The target is a CxxC motif-containing protein from Alkalibacter.

Target sequence: MGEIKKYTCVVCPKGCSLLVEKTKDEIIVTGQKCPRGVVYGKTEMTDPRRVITSTVAVAGGKEPITSVKTTAGVPKAQIFDVMSTINSVHLKSPCKRGDVIIKNINGTGADLVVTRSC

Starting nanobody, numbered sequentially along the chain: EVQLVESGGGLVQAGESLRLSCAASGSISRHRPMGWYRQPPGKQREGVAAILRYDRLMYAESVKGRFAISKANAKNTVYLQMNSLRPEDTAVYYCKVIINGVQYWGQGTQVTVSS

The two are predicted to dock like this:
Amino acid sequence: MGEIKKYTCVVCPKGCSLLVEKTKDEIIVTGQKCPRGVVYGKTEMTDPRRVITSTVAVAGGKEPITSVKTTAGVPKAQIFDVMSTINSVHLKSPCKRGDVIIKNINGTGADLVVTRSC
Amino acid sequence: EVQLVESGGGLVQAGESLRLSCAASGSISRHRPMGWYRQPPGKQREGVAAILRYDRLMYAESVKGRFAISKANAKNTVYLQMNSLRPEDTAVYYCKVIINGVQYWGQGTQVTVSS
């Protein structure tokens, strides 16, 4: 008997309730209504990742903050550290949507970029 | 130039409470993120709780509802109130602050929770 977890598939609007069982050498996904649900369930069980959206401080701009995101999903176990790093960032205006603030944030392979010009 | 000193660790029984303190020396803006991490025996260091910019709080899922982070800006001190302690909370607890991308860590304080 292996580890069993439930996930809500967010690949499409159907929101399938997935049951994912991980045994020693096998991951079984059920409850999906399309093949993408199987991929989603396996990924969530073995290497969960999240794109992070947040804000950072801005000096000299129209507003004291701007929005940012990671360019790829960061490992779920590293979100705490990534959020802490993002919250230490102070940008100086001007900044443009798409500007890379931190390359390879916390060694995750993802970059932190501006999503709203400031 | 920034030094962090943790205190308040010790040996306690499961179900009991402890309060950790992290005193910072030097000039630290009250807006800098500060937080607590822990390293269980034989495991990697993991995040526990943080006070982010604008006093937003962040907790690891395993400690939500049991731990509370707070700060006293006038004392440059961050606290971690740990309630309903469990043997799996046993770890060396570290305080961290990030200033201009540079991480500053304390030396750590041992918390041991026996059954």
């Amino acid at each position: 008997m292996g580890e069993i977890k439930k996930y809500t598939c967010v690949v499409c609007p159907k929101g399938c309730s997935l049951l994912v069982e991980k045994t020693k050498d096998e991951i079984i996904v059920t409850g999906q209504k399309c093949p993408r649900g199987v991929v989603y369930g396996k990924t969530e069980m073995t290497d969960p990742r999240r794109v992070i959206t947040s804000t950072v401080a801005v000096a000299g701009g129209k507003e004291p903050i701007t929005s940012v995101k990671t360019t790829a999903g960061v490992p779920k176990a590293q979100i705490f550290d990534v959020m802490s790093t993002i919250n230490s960032v102070h940008l100086k205006s001007p900044c443009k949507r798409g500007d890379v603030i931190i390359k390879n944030i916390n060694g995750t392979g993802a970059d932190l970029v501006v999503t709203r010009s400031c | 130039e920034v030094q962090l000193v943790e205190s308040g660790g010790g040996l306690v029984q499961a179900g009991e409470s402890l309060r950790l303190s992290c005193a910072a020396s030097g000039s630290i803006s009250r807006h800098r993120p500060m937080g607590w991490y822990r390293q269980p025996p034989g495991k990697q260091r993991e995040g526990v709780a943080a006070i982010l910019r604008y006093d937003r709080l962040m907790y690891a899922e395993s400690v939500k509802g049991r731990f509370a982070i707070s700060k006293a800006n006038a004392k440059n001190t961050v606290y971690l109130q740990m309630n309903s302690l469990r043997p799996e909370d046993t770890a060396v607890y570290y305080c961290k602050v990030i200033i201009n991308g540079v991480q500053y860590w304390g030396q750590g304080t041992q918390v041991t929770v026996s059954s």

All structures and binding effects described here are computed predictions, not measurements.

## Mutant 1: Gly101Ala

Is Gly101Ala predicted to bind worse than the starting design? No, better, and it becomes the parent, the design on which further mutations are made. The starting nanobody has no reliable placement on the target, whereas the backbone of Ala101, in CDR3, hydrogen-bonds to Ser88 on a target helix. Alanine is less flexible than glycine and may steady the loop for this bond.

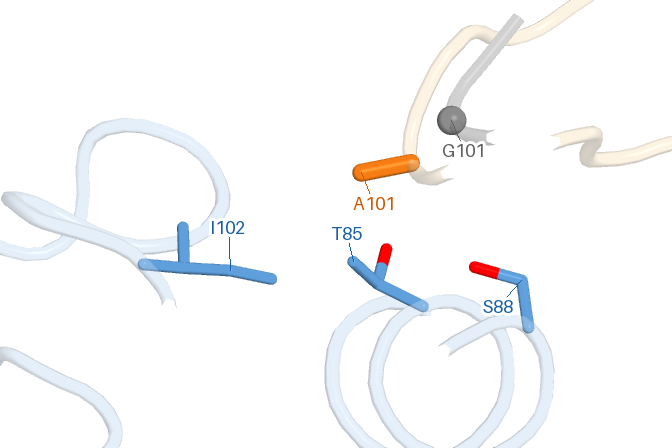
Gly101Ala, with the old residue in gray, the new one in orange, and target Thr85, Ser88 and Ile102 in blue. Only one of the repeated predictions is pictured each time, with dashes for its possible hydrogen bonds; the text goes by what most predictions agree on, which may be fewer bonds.

## Mutant 2: Arg32Thr, Pro33Gln, Met58Asn

Do Arg32Thr, Pro33Gln and Met58Asn leave the target more firmly bound in the model? No, far less firmly. In the parent's CDR1, Arg32 grazes target Ser88 and His90, and Pro33 rests against target Asn87 and Ser88. Met58 in CDR2 meets target Phe80 and Met83. The mutant has no convincing bound arrangement. Polar asparagine may suit that hydrophobic patch poorly, but the three effects cannot be separated.

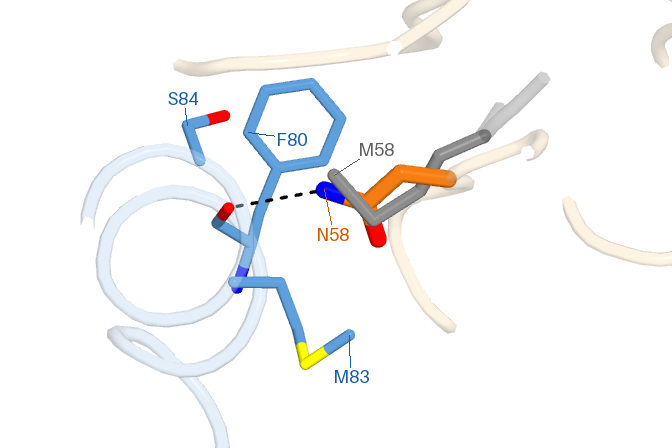
Met58Asn beside target Phe80, Met83 and Ser84.

## Mutant 3: Pro33Lys, Arg53Lys, Ile98Trp

If Pro33Lys, Arg53Lys and Ile98Trp are the only differences from the parent, does predicted binding stay the same? No, it falls sharply, and the binder's position becomes uncertain. Besides Pro33, this replaces CDR3's Ile98, which lies against target Ser84, Thr85 and Ser88, and CDR2's Arg53, which touches target Ala57 and Asn87 and hydrogen-bonds to the target backbone at Asn87 and Val89. Any of the three could be responsible.

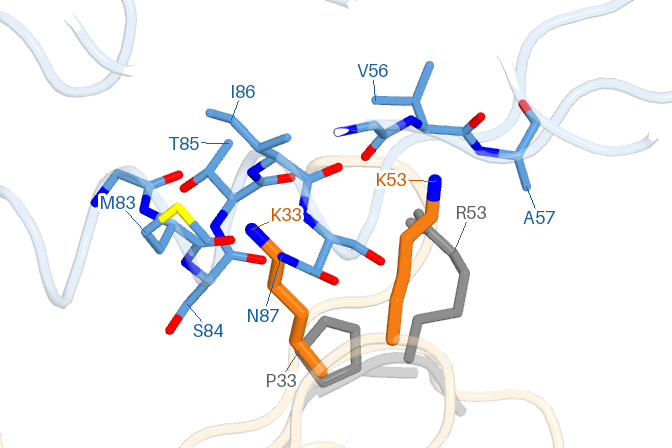
Arg53Lys and Pro33Lys overlaid on the parent's pose, near target Thr55 to Ala57 and Val82 to Asn87.

## Mutant 4: Arg53Leu

Up, down or flat: predicted binding after Arg53Leu? Down, with no dependable model of the complex. Leucine's side chain cannot donate the hydrogen bonds that arginine gives to the target backbone at Asn87 and Val89, which probably explains the loss.

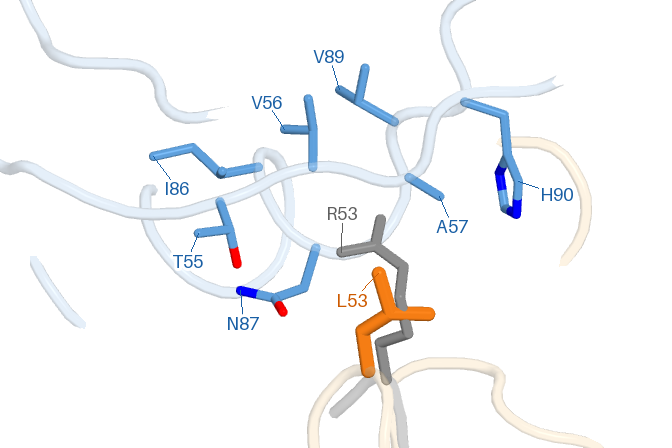
Arg53Leu with target Ala57, Asn87 and Val89.

## Mutant 5: Arg53Tyr

Is Arg53Tyr expected to favor or disfavor binding? It strongly disfavors it, and no clear binding mode emerges. Tyrosine can donate a hydrogen bond, but a hydroxyl on a rigid ring is probably a poor substitute for arginine's flexible reach toward the target backbone.

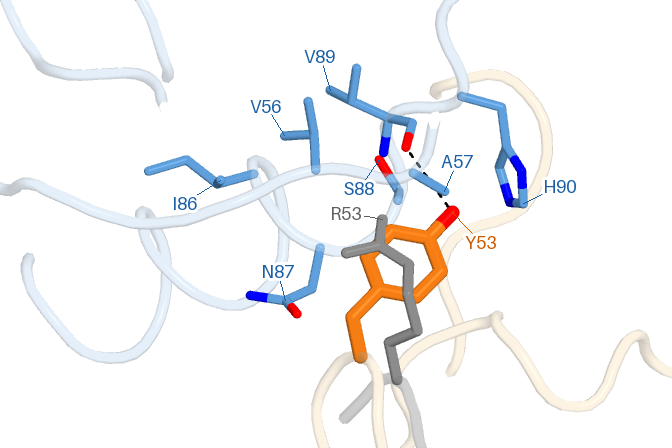
Arg53Tyr near target Ala57, Asn87, Ser88 and Val89.

## Mutant 6: Leu52Phe

Does Leu52Phe make the nanobody a weaker predicted binder? Yes, weaker. Leu52 in CDR2 sits against target Asn87, and with phenylalanine there the complex cannot be modelled reliably. The larger, stiffer ring may not fit beside the helix.

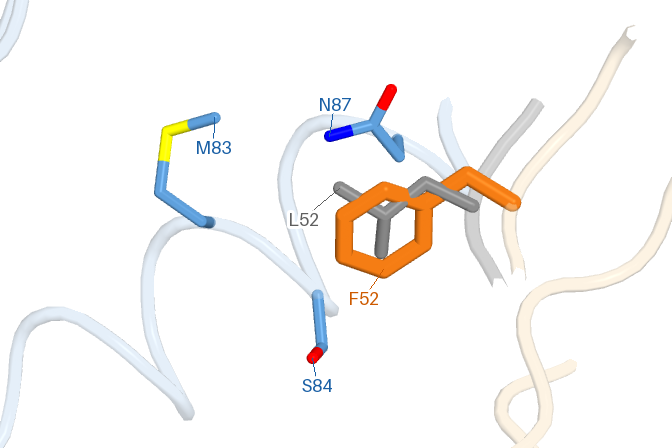
Leu52Phe beside target Met83, Ser84 and Asn87.

## Mutant 7: Arg32Tyr, Ala50Asp, Arg53Trp

Is the mutant carrying Arg32Tyr, Ala50Asp and Arg53Trp predicted to bind worse than the parent? Yes, far worse, with no settled placement. Ala50 in CDR2 contacts target Phe80, an unpromising neighbor for a charged aspartate. The mutant also gives up Arg53, with its hydrogen bonds, and the lightly engaged Arg32, so no single mutation can be blamed.

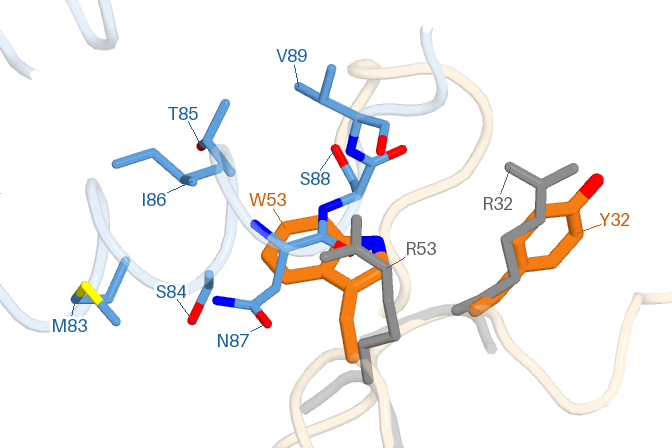
Arg53Trp and Arg32Tyr overlaid on the parent's pose, with target Met83 to Val89.

## Mutant 8: Arg53Phe

Does Arg53Phe give a firmer modelled hold on the target? No, a much looser one, and the binding geometry is unresolved. Phenylalanine offers surface for packing against target Ala57 but no side-chain donor for the target backbone, suggesting that packing alone is insufficient here.

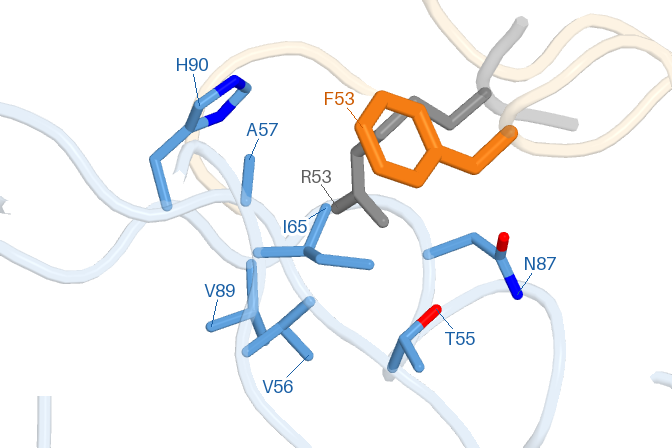
Arg53Phe with target Ala57, Ile65, Asn87 and Val89.

## Mutant 9: Arg53His

With Arg53His as the only change, does computed binding remain the same? No, it decreases greatly, again without a trustworthy complex. Histidine is polar, but shorter than arginine and mostly uncharged. Bonding to the target backbone from this position seems to need reach, and perhaps charge, as well as polarity.

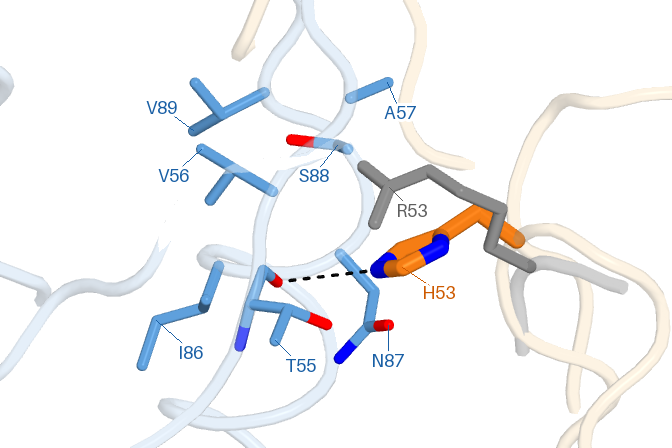
Arg53His near target Thr55, Ala57, Asn87 and Val89.

## Mutant 10: Ile98Leu

Does predicted binding go up, go down or stay flat after Ile98Leu? It goes far down. Ile98 fits against target Ser84, Thr85 and Ser88, while the leucine mutant finds no well-defined position. The two side chains are isomers, so shape is the likely cause: branching next to the backbone may fit the helix or brace CDR3.

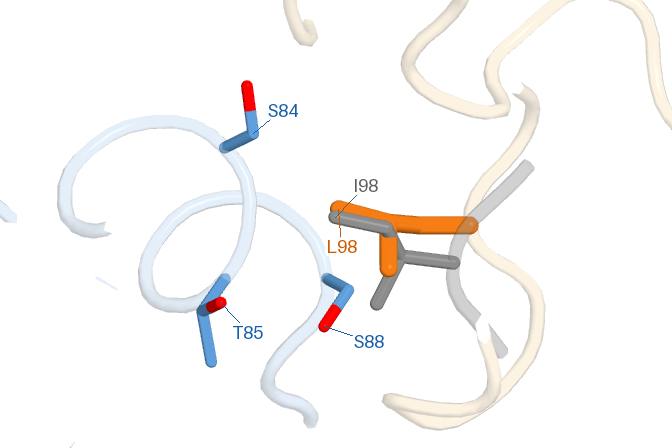
Ile98Leu beside target Ser84, Thr85 and Ser88.

## Mutant 11: Pro33Thr

Does Pro33Thr favor or disfavor binding in the prediction? It strongly favors it, and this mutant becomes the parent. Pro33 leans on target Asn87 and Ser88, whereas Thr33 contacts target Ser84 and hydrogen-bonds to its backbone. A compact side chain with a hydroxyl appears well suited to this polar helix face.

Other contacts shift too. Binder His31 now touches and hydrogen-bonds to target His90, and binder Arg53 leaves target Ala57 and bonds to the backbone of target Thr55. The gain comes despite the loss of a salt bridge between binder Lys96 and target Asp81.

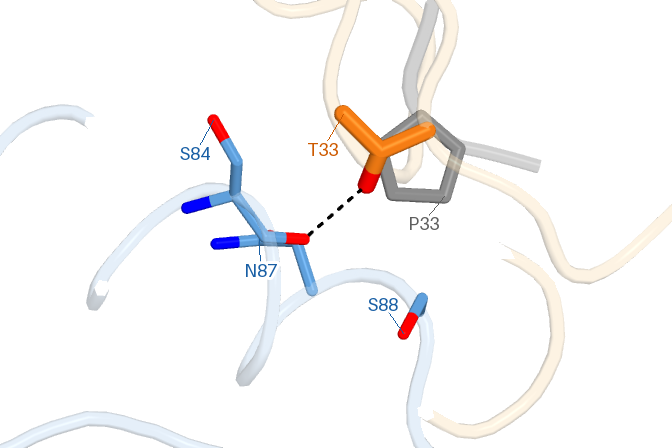
Pro33Thr with target Ser84, Asn87 and Ser88.

## Mutant 12: Ala101Pro

Is Ala101Pro expected to weaken binding? Yes, greatly. The backbone hydrogen bond to target Ser88 disappears, plausibly because proline has no amide hydrogen, and Pro101 makes no lasting target contact. Binder Arg53 also shifts from target Thr55 and Val56 to bond with Asn87 and Val89. Neither those bonds nor a new one from binder Thr33 to target Asn87 appears to compensate.

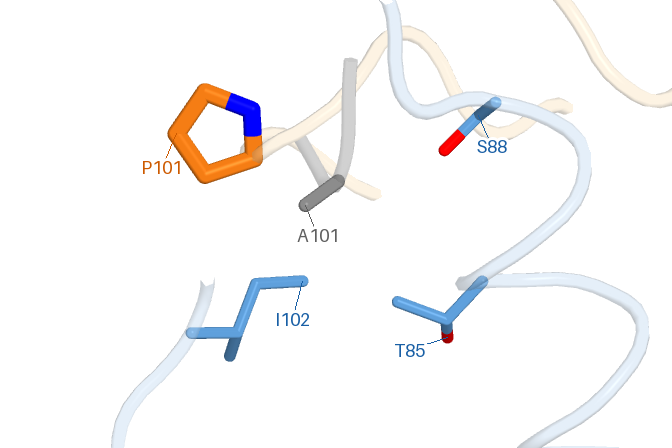
Ala101Pro near target Thr85, Ser88 and Ile102.

## Mutant 13: Arg53Ser, Asn100Asp, Ala101His

Is predicted binding worse with Arg53Ser, Asn100Asp and Ala101His together? Yes, it is worse. Ser53 hydrogen-bonds to target Asn87 but lacks arginine's contacts with Thr55 and Val56 on the target strand. In CDR3, Asp100 keeps the backbone pairing with target Ser88 but loses the bond to the backbone of target His90, perhaps because aspartate lacks asparagine's donor group.

His101 keeps its backbone bond to target Ser88 and reaches target Ile102, while binder Tyr54 and Arg56 gain contacts with target Ile65 and Asn87, respectively. The losses seem to outweigh these gains, though each mutation's share is unknown.

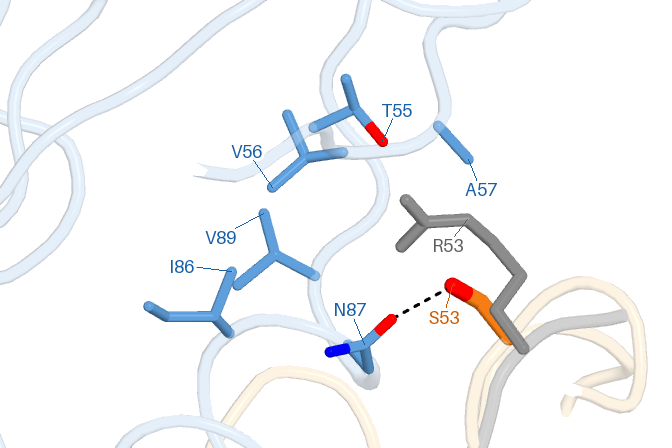
Arg53Ser with target Thr55, Val56 and Asn87.

## Mutant 14: Ser29Gly, Met34Leu, Tyr54Leu

Are Ser29Gly, Met34Leu and Tyr54Leu predicted to leave the target more firmly bound? Yes, more firmly, and all three pass into the new parent. CDR1 positions 29 and 34 have no persistent target contact before or after, and Leu54 in CDR2 loses tyrosine's faint touch on target Ile65. The backbone of binder Arg53 gains a hydrogen bond to target Asn87, so the loops may settle differently, but contacts at the mutated sites do not explain the improvement.

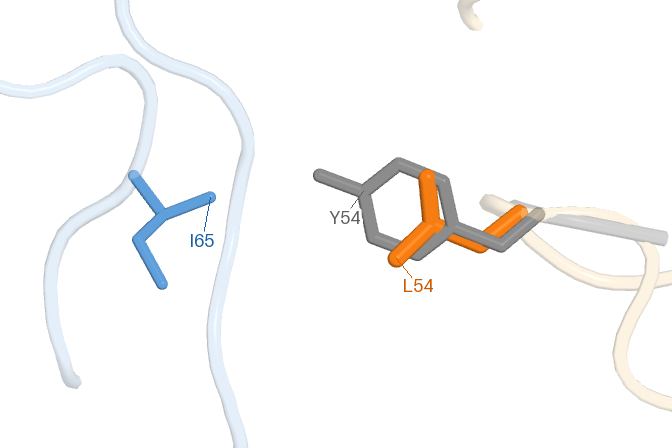
Tyr54Leu beside target Ile65.

## Mutant 15: Thr33Ser, Leu52Met, Ile98Val

If only Thr33Ser, Leu52Met and Ile98Val distinguish a mutant from the parent, is modelled binding unchanged? No, it decreases. Ser33 keeps threonine's contacts with target Ser84, and Met52 reaches target Met83 as well as Asn87. Val98, however, loses target Ser84 while keeping Ser88, and the backbone bond from binder Arg53 to target Asn87 disappears.

These losses may outweigh the restored salt bridge from binder Lys96 to target Asp81 and a new contact from binder Ala101 to target Ile102. The individual mutations' effects remain unresolved.

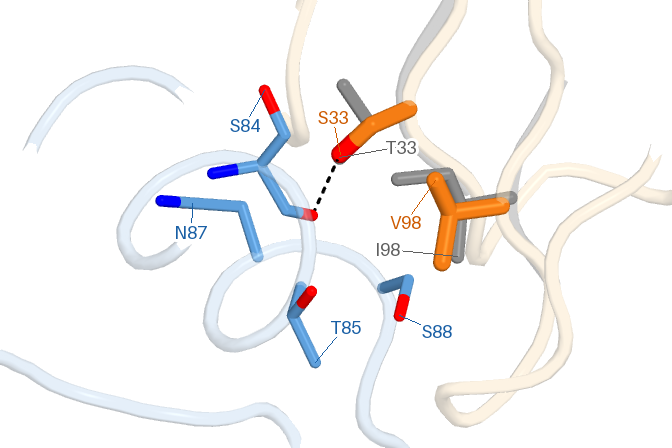
Thr33Ser and Ile98Val with target Ser84, Thr85, Asn87 and Ser88.

## Mutant 16: Thr33Leu

Up, down or flat: computed binding after Thr33Leu? Far down, and the nanobody can no longer be placed with confidence. Leucine lacks the hydroxyl for bonding to the backbone of target Ser84. Since proline also lacks one yet supports a defined complex in an earlier parent, leucine's bulk probably matters too.

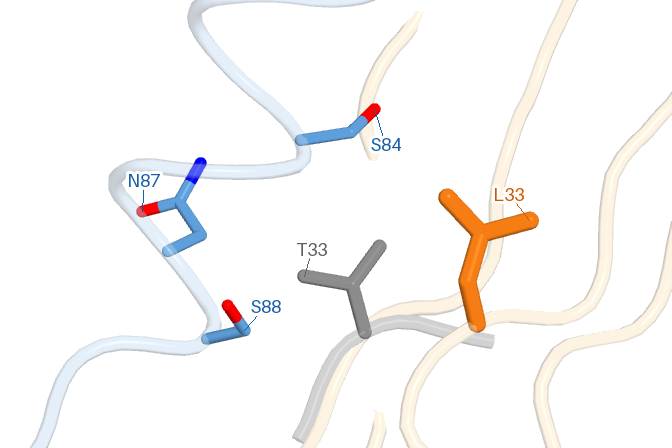
Thr33Leu near target Ser84, Asn87 and Ser88.

## Mutant 17: Met58Phe

Does Met58Phe help or hinder predicted binding? It hinders it. Methionine spans target Phe80 and Met83, while phenylalanine meets only Phe80, and binder Arg53 loses its backbone bond to target Asn87. A flexible chain seems to follow this hydrophobic patch better than a flat ring.

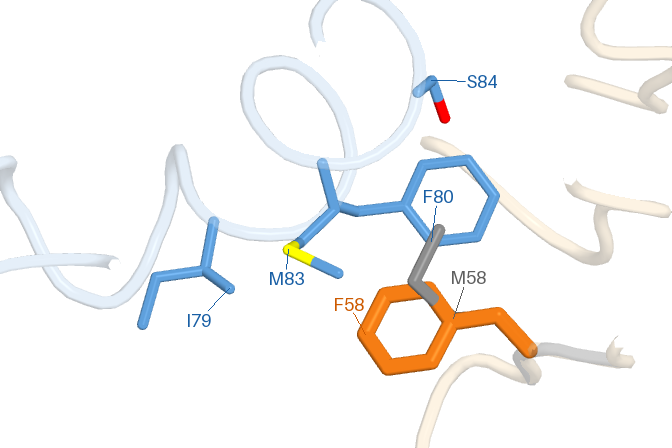
Met58Phe beside target Ile79, Phe80, Met83 and Ser84.

## Mutant 18: Arg32Tyr

Does Arg32Tyr alone make a weaker binder in the model? Yes, weaker. Both residues only skim target Asn87 and Ser88, and binder Thr33 even gains a hydrogen bond to target Asn87. The contacts do not account for the decline.

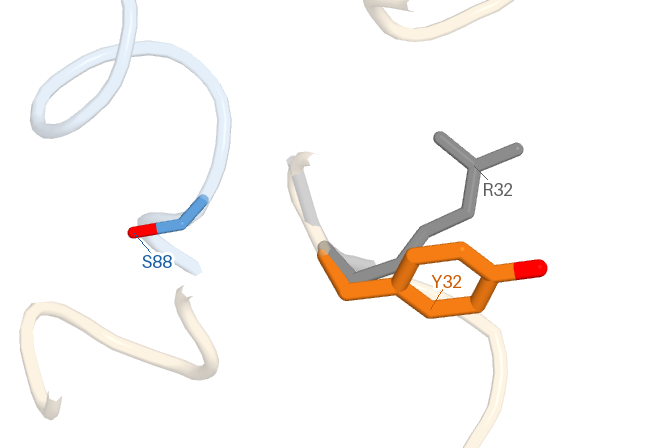
Arg32Tyr beside target Ser88.

## The best design

Mutant 14 is the best overall and is predicted to bind far better than the starting nanobody. It carries Ser29Gly, Pro33Thr, Met34Leu, Tyr54Leu and Gly101Ala.

Final sequence: EVQLVESGGGLVQAGESLRLSCAASGSIGRHRTLGWYRQPPGKQREGVAAILRLDRLMYAESVKGRFAISKANAKNTVYLQMNSLRPEDTAVYYCKVIINAVQYWGQGTQVTVSS

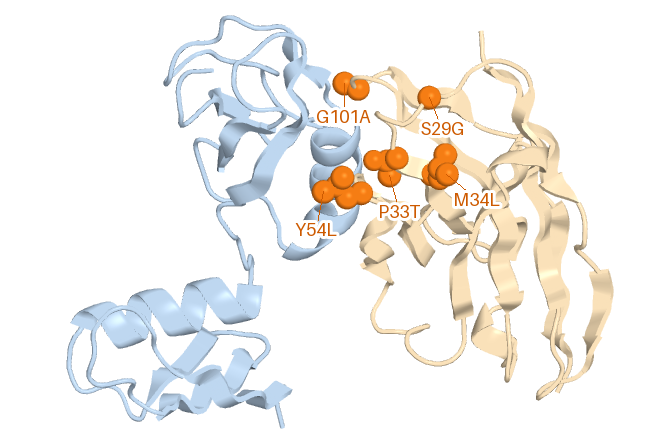
The final complex, with the target in pale blue, the binder in pale orange, and side chains that differ from the start as orange spheres.

## What this target wants

The predictions favor a binder that fits closely along the target helix from Phe80 to Ser88. At the hydrophobic end, they favor the binder's small Ala50 against target Phe80 and its flexible Met58 across target Phe80 and Met83. Framework Tyr37 also meets target Phe80 and hydrogen-bonds to target Asp81. Along the polar stretch, the preferred binder residues are a compact, hydrogen-bonding Thr33 at target Ser84, an aliphatic Leu52 at target Asn87, and a beta-branched Ile98 across target Ser84 and Ser88.

Around the helix's end, the models favor hydrogen bonds involving backbone atoms. The binder's long Arg53 reaches the target strand at Thr55, its Asn100 bonds to the target backbone at Ser88 and His90, and its Ala101 backbone bonds to target Ser88. Binder His31 adds contact with target His90.

For predicted binding, the binder changes to avoid are replacing Arg53, placing leucine at 33 or 98, placing glycine or proline at 101, and introducing the aromatic residues tried at 32, 52 and 58. The salt bridge to target Asp81 appears dispensable, and close fit and well-placed hydrogen bonds seem to matter more.